Client: My target is aspartate 1-decarboxylase from Gammaproteobacteria, and the binder is a nanobody.

Target sequence: MKRIFLSAKLHKVTTTAVELNYEGSCEIDGVLLDAAGIGAFEQIQIYNINNGNRFTTYTILGKDNSGIISVNGAAARKVNVGDVLIIAAYALYSEEELEGYAPRLCYVNNKNILTKISTGSKKSSLY

Starting nanobody: QVQLVESGGGLVQPGGSLRLSCAASGFTFSDYFMTWVRQAPGKGPEWIATIFVRGSTQYADSTKGRFTISRDNAKNTLYLQMTSLKPEDTALYYCARDVLLDDGPLEFEYRGPGTQVTVSS

Co-folded model of the target and the binder:
């Protein structure tokens, strides 16, 4: 049996742009994607803290160290520049894959610069 | 078991350069981000730089522009190229496989014993 688990989270990032005329996507600073282990075109869930909107999209690679968080396409109507978002990735895990389960929890300052990553406990016999 | 072993430290004059190495074993090196930390006598640990899995990097302001972090996944080795060294760079330098903690105590699950860098006339 496979289960859906959180694989990564970008916590409280600030929206820097909304681009209605682009295809649906979210452009994210490449350092944040790398730190979280989220690939380009990977599916993400976005939770808007300011208004409660939630939606699914995919990532595109933004310039490293730019702080960019751009919500593109129809989802741009669910987000304003300055809104604070939680960006979460989920994956299907087998029982074997869960033995080493260590989600990447990434935290940023108000310029979307990475300040902390938690990967959970690494010393569990469960892993 | 996880092992990290630093090398390349030594005595160098101000303005000089050194390249530190960190040999890693006991884990899949390419799957982890890696960090350099330094600790000067009588001070707490100071984060220097992190290199992530795909090669993205982030640097502390104190060393930005003078130090370069890099990795060679085929050799399971992390590097720190240091240039324009100053006496205040004198410290024990060690590598870590740990979470980046910018605003709290540095806590490391796995780190090496370190290599001494001394910058002195």
């Amino acid at each position: 049996m496979k289960r859906i688990f959180l694989s990564a989270k970008l916590h409280k990032v600030t929206t820097t742009a909304v681009e209605l005329n682009y295809e649906g996507s979210c452009e994210i600073d490449g350092v944040l994607l790398d730190a979280a282990g989220i690939g380009a075109f990977e599916q993400i869930q976005i939770y808007n803290i300011n208004n409660g909107n939630r939606f699914t999209t995919y990532t595109i690679l933004g310039k490293d160290n730019s702080g960019i968080i751009s919500v593109n396409g129809a989802a741009a109507r669910k987000v304003n520049v300055g809104d604070v978002l939680i960006i979460a990735a989920y994956a299907l895990y087998s029982e074997e894959e869960l033995e080493g389960y260590a989600p990447r929890l990434c935290y940023v300052n108000n310029k979307n610069i990475l300040t902390k990553i938690s990967t959970g406990s690494k010393k569990s016999s469960l892993y | 078991q996880v092992q990290l072993v630093e090398s390349g430290g030594g005595l160098v004059q101000p303005g000089g350069s050194l390249r530190l190495s960190c040999a890693a074993s006991g884990f899949t090196f390419s799957d982890y981000f890696m960090t350099w930390v330094r600790q000067a006598p009588g001070k707490g640990p100071e984060w220097i730089a992190t290199i992530f899995v795909r090669g993205s990097t982030q640097y502390a302001d104190s060393t930005k522009g003078r130090f370069t972090i890099s990795r060679d996944n085929a050799k399971n080795t992390l590097y720190l190229q240091m240039t324009s060294l100053k006496p205040e760079d004198t410290a024990l330098y060690y590598c870590a496989r740990d979470v980046l903690l910018d605003d709290g105590p540095l806590e490391f699950e796995y780190r090496g014993p370190g290599t001494q860098v001394t910058v002195s006339s």

Where does it sit?

Consultant: Across a target helix bearing Val31, Asp34 and Ala35, and a stretch from Leu114 to Ile117 that is mostly strand. All structures here are predicted, and each substitution's effect is inferred from computation rather than measured. Numbering runs sequentially along each chain, not by an antibody scheme.

Client: What does Arg54→His + Asp102→Thr do to the nanobody?

Consultant: Predicted affinity rises. In CDR2, His54 keeps the backbone hydrogen bond and packing with target Asp34, but loses arginine's salt bridge to it and hydrogen bond to target Gly30. In CDR3, Thr102 retains the backbone pairing with target Thr115 and adds packing there. The pose shifts, bringing binder Gln58 against target Leu114 and binder Leu100 against target Thr115. Closer packing may explain the gain, though neither substitution can be credited alone. This mutant becomes the working design.

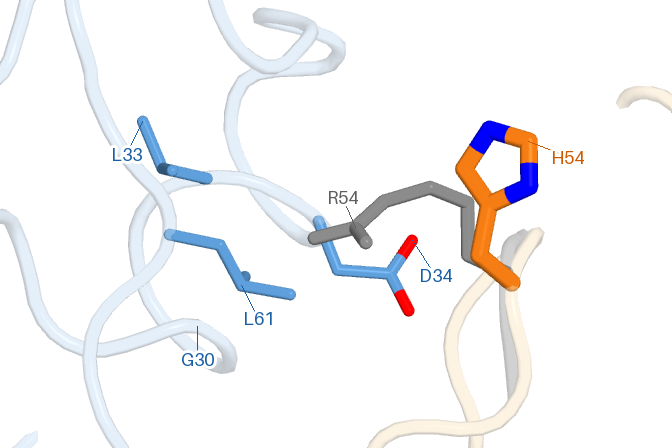
Arg54→His near target Gly30, Leu33, Asp34 and Leu61, with the old side chain gray, the new one orange and target residues blue. These views use one predicted model apiece and draw its polar contacts as dashes; the text goes by what most predictions agree on, which may be fewer bonds.

Client: And adding Leu101→Asp?

Consultant: Computed binding goes up, so Asp101 is carried forward. Both side chains at this CDR3 position rest against target Lys116. A carboxylate plausibly suits that positive neighbor better than leucine does, although no salt bridge appears.

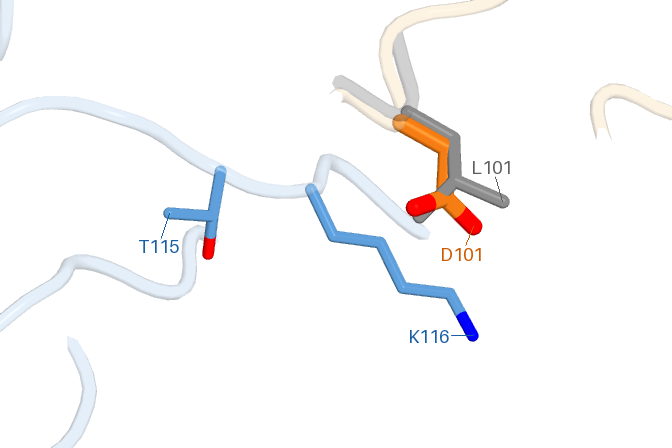
Leu101→Asp beside target Thr115 and Lys116.

Client: What about Phe33→Tyr in CDR1?

Consultant: Predicted affinity is about level, and the working design stays as it is. Either ring lies against target Arg104 and Ile117, so the added hydroxyl seems tolerated without contributing much.

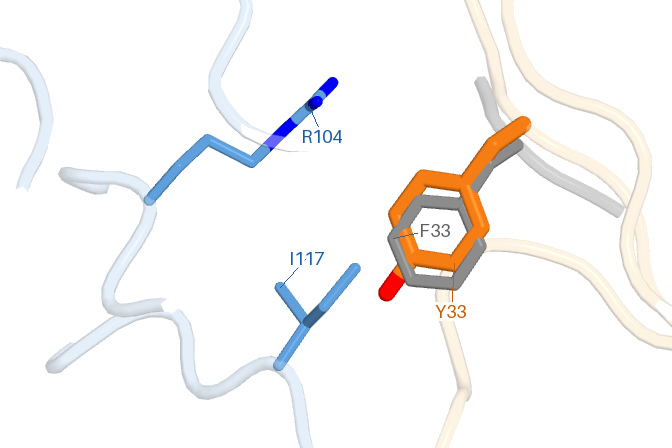
Phe33→Tyr with target Arg104 and Ile117.

Client: How does Phe52→Asn fare?

Consultant: Predicted affinity falls sharply. Phe52 in CDR2 spans both parts of the site, touching target Val31, Asp34 and Ala35 as well as Leu114 and Ile117. The mutant cannot be placed reliably on the target. Small, polar asparagine probably fails to cover this largely hydrophobic patch, and Phe52 stays.

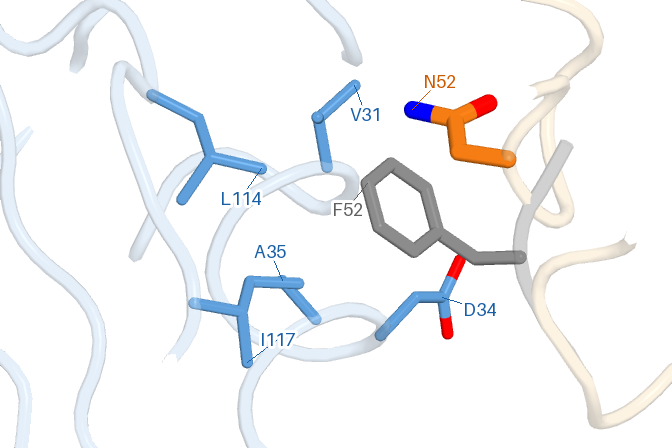
Phe52→Asn among target Val31, Asp34, Ala35, Leu114 and Ile117.

Client: Suppose the mutant is Phe33→Gln + Ser56→Val.

Consultant: Computed binding drops a long way, leaving no trustworthy pose, and neither substitution is kept. Glutamine removes the ring that meets target Arg104 and Ile117. Ser56 in CDR2 sits against target Val31 and hydrogen-bonds to target Asp34 and Asp64, whereas valine has no hydroxyl to offer those acids. Either loss could be responsible.

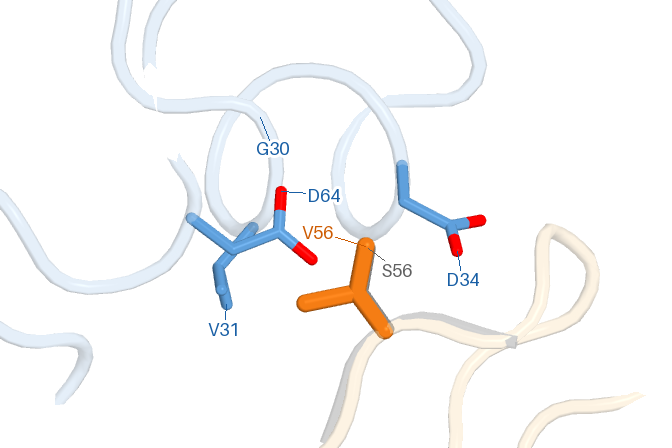
Ser56→Val, overlaid on the working design's pose, near target Gly30, Val31, Asp34 and Asp64.

Client: What happens with His54→Lys + Thr102→Tyr?

Consultant: The pair is predicted to impair binding and is set aside. Lys54 contacts target Asp34 just as histidine does. Tyr102 keeps the backbone bond and packing with target Thr115 and also reaches target Leu114, while binder Leu100 loses touch with that leucine. The larger ring may disturb CDR3 packing, but this mutant alone cannot separate the substitutions.

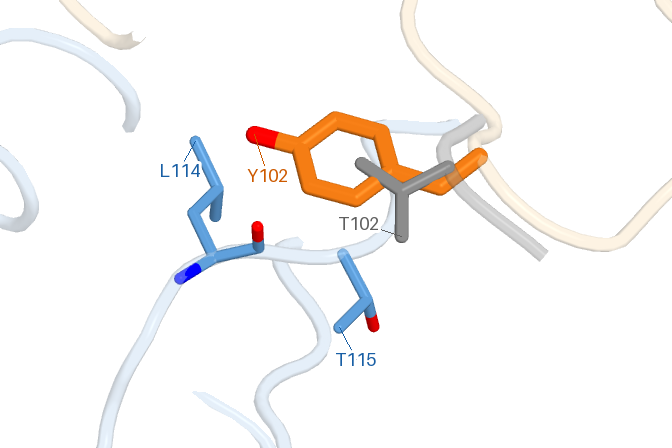
Thr102→Tyr next to target Leu114 and Thr115.

Client: And Phe52→Val + Gly55→Asn + Gln58→Ile, all in CDR2?

Consultant: Predicted affinity falls steeply, with no dependable placement, so the working design stands. Valine is hydrophobic but lacks the reach of Phe52. Asparagine adds a side chain where Gly55 bonds through its backbone to target Asp34, and isoleucine's side chain cannot replace the hydrogen bond from Gln58 to the target Leu114 backbone. Their separate costs are unknown.

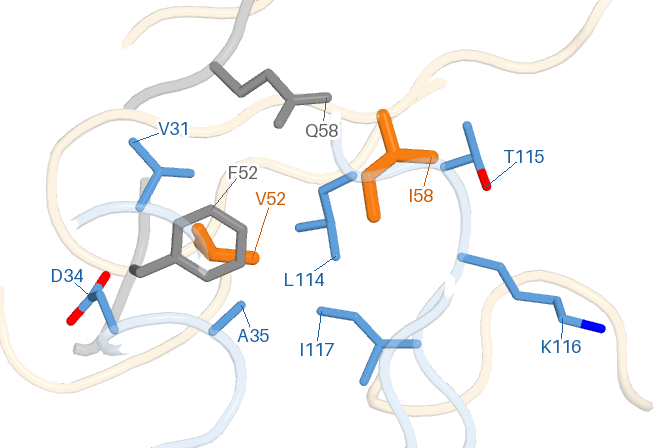
Phe52→Val and Gln58→Ile with target Val31, Asp34, Ala35 and Leu114 through Ile117.

Client: What of Thr57→Gly + Leu100→Val + Asp101→Trp?

Consultant: Computed binding goes far down, and the mutant, whose pose is uncertain, is dropped. Thr57 in CDR2 only grazes target Val31 and Asn65, though glycine could loosen the loop. Leu100 lies along target Leu114 through Ile117 and pairs backbones with Ile117, so the shorter valine may cover less. Tryptophan removes the negative charge beside target Lys116. Any of these could contribute.

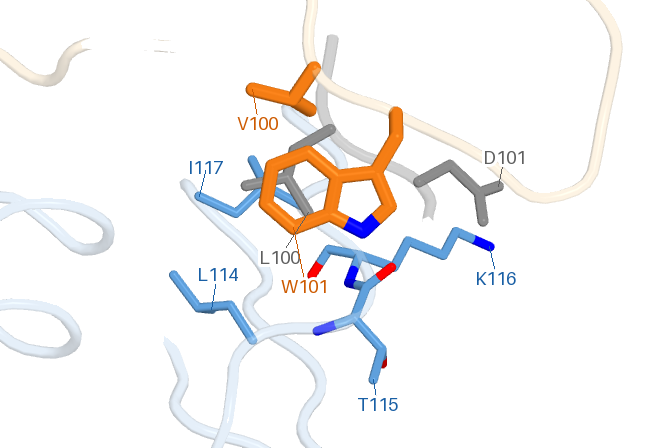
Leu100→Val and Asp101→Trp along target Leu114 through Ile117.

Client: How about Phe52→Asn + His54→Lys?

Consultant: This is predicted to impair binding severely and is not adopted. No reliable pose shows whether Lys54 keeps histidine's contacts with target Asp34. Since Phe52→Asn is very damaging by itself, losing the ring between helix and strand is probably explanation enough.

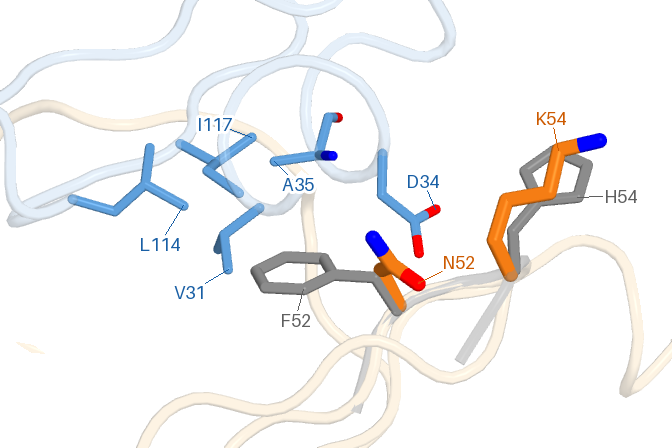
Phe52→Asn and His54→Lys, superimposed on the working design's pose, with target Val31, Asp34, Ala35, Leu114 and Ile117.

Client: What follows from Val53→His + His54→Arg + Gln58→Leu?

Consultant: A large fall in predicted affinity, so the working design is unchanged. The pose shifts, and His53 only brushes target Asp34, where Val53 makes a backbone hydrogen bond. Arg54 preserves histidine's contacts with that aspartate. Leu58 lies against target Leu114, Thr115 and Lys116 but gives up glutamine's hydrogen bond. The added packing may not repay the lost bonds, though no substitution is isolated.

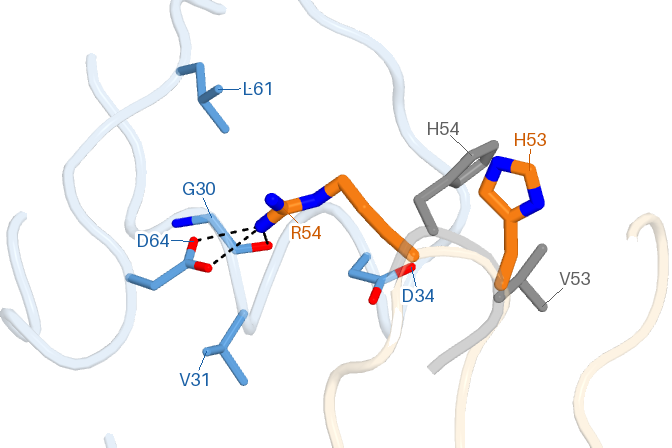
His54→Arg and Val53→His near target Gly30, Val31, Asp34, Leu61 and Asp64.

Client: And His54→Trp + Ser56→Lys + Thr57→Val?

Consultant: Computed binding goes down heavily, no credible pose emerges, and none of these is retained. His54 and Ser56 both sit against target Asp34, while Thr57 is peripheral. Lysine might seem a match for target Asp34 and Asp64, but it is much longer than serine, and tryptophan adds further bulk. Crowding is one possible cause.

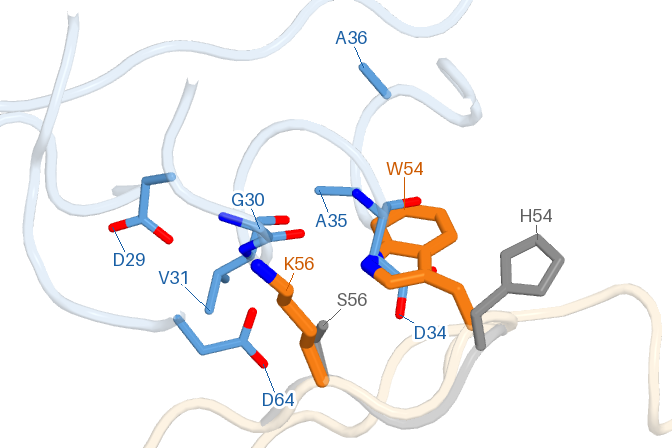
Ser56→Lys and His54→Trp, placed on the working design's pose, near target residues including Val31, Asp34 and Asp64.

Client: What does Thr102→Tyr do alone?

Consultant: Predicted affinity falls greatly, so Thr102 remains. Tyrosine preserves threonine's contacts with target Thr115 and adds target Leu114, so the contacts do not explain the loss. The milder fall when it is paired with His54→Lys suggests that lysine partly offsets the damage.

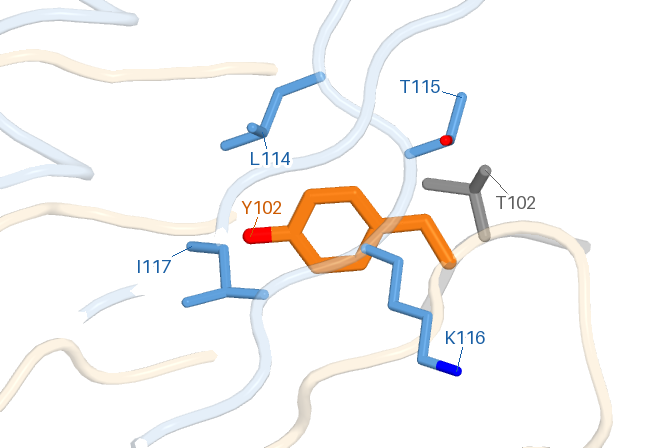
Thr102→Tyr with target Leu114, Thr115, Lys116 and Ile117.

Client: How does Leu100→Asp compare with the working design?

Consultant: Its computed binding is far lower, with no settled pose, and it is discarded. Leucine's contacts include the hydrophobic target residues Leu114 and Ile117. Aspartate would put a charge against them, which is probably costly even with target Lys116 nearby.

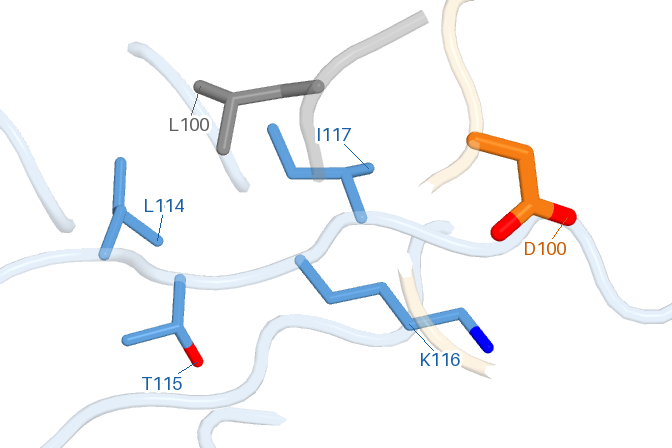
Leu100→Asp, overlaid on the working design's pose, beside target Leu114 through Ile117.

Client: And Leu100→Glu?

Consultant: It too is predicted to impair binding greatly, and its placement is unresolved. Extra length does not rescue the acid, which suggests that lying along this target strand takes a nonpolar side chain. Leu100 stays.

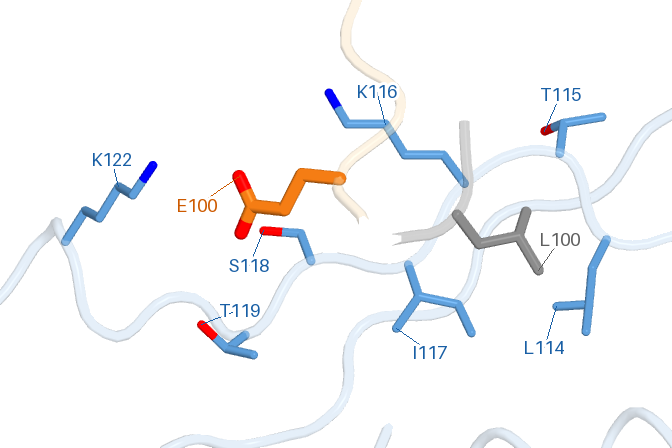
Leu100→Glu with target Leu114 through Thr119 and Lys122.

Client: What about Tyr32→His + Phe33→Tyr + His54→Arg?

Consultant: Predicted affinity rises, and this becomes the working design. Position 32 in CDR1 has no consistent target contact before or after, and Tyr33 keeps phenylalanine's packing with target Arg104 and Ile117. Arg54 maintains the contacts with target Asp34 and adds hydrogen bonds to the backbones of target Leu33 and Ile38, different partners from those of the starting arginine. Those bonds are a plausible cause, especially as Phe33→Tyr alone changes little, but His32 or the combination may matter.

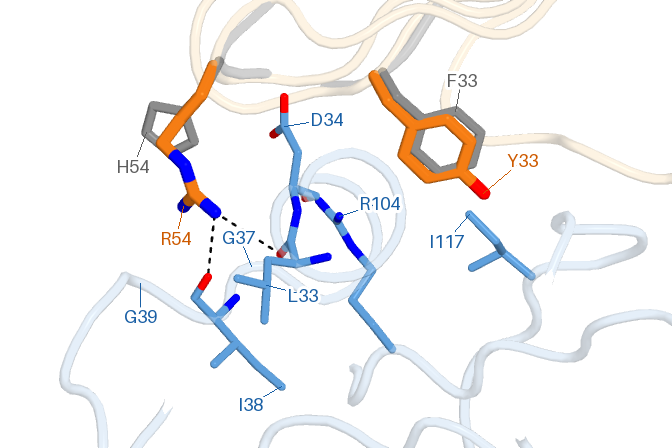
His54→Arg and Phe33→Tyr with target Leu33, Asp34, Gly37, Ile38, Gly39, Arg104 and Ile117.

Client: Which design is best overall?

Consultant: That one, with predicted affinity far above the start. Its net substitutions are Tyr32→His + Phe33→Tyr + Leu101→Asp + Asp102→Thr, since position 54 is arginine again.

Final nanobody: QVQLVESGGGLVQPGGSLRLSCAASGFTFSDHYMTWVRQAPGKGPEWIATIFVRGSTQYADSTKGRFTISRDNAKNTLYLQMTSLKPEDTALYYCARDVLDTDGPLEFEYRGPGTQVTVSS

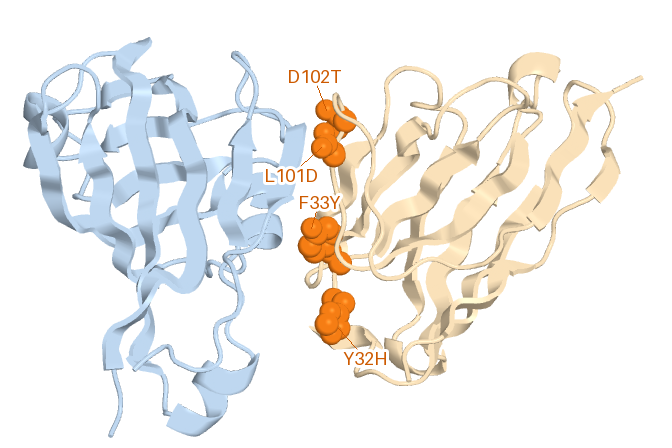
The whole final complex, with the target pale blue, the binder pale orange and side chains that differ from the start as orange spheres.

Client: So what does this target want from a binder?

Consultant: The predictions favor hydrophobic anchors at binder Phe52, between helix and strand, and Leu100, along the strand, with phenylalanine or tyrosine at 33 against target Arg104 and Ile117. They favor a CDR2 whose backbone from 53 to 56 hydrogen-bonds to target Asp34, with small, polar Ser56 alongside and Arg54 and Gln58 reaching the target backbone. In CDR3, they prefer aspartate at 101 beside target Lys116 and compact threonine at 102 against target Thr115.

The clearest things to avoid are asparagine at 52, acids at 100 and tyrosine at 102. Larger residues at 53, 55 or 56 and hydrophobic ones at 58 also look unfavorable, but that evidence comes only from combined substitutions.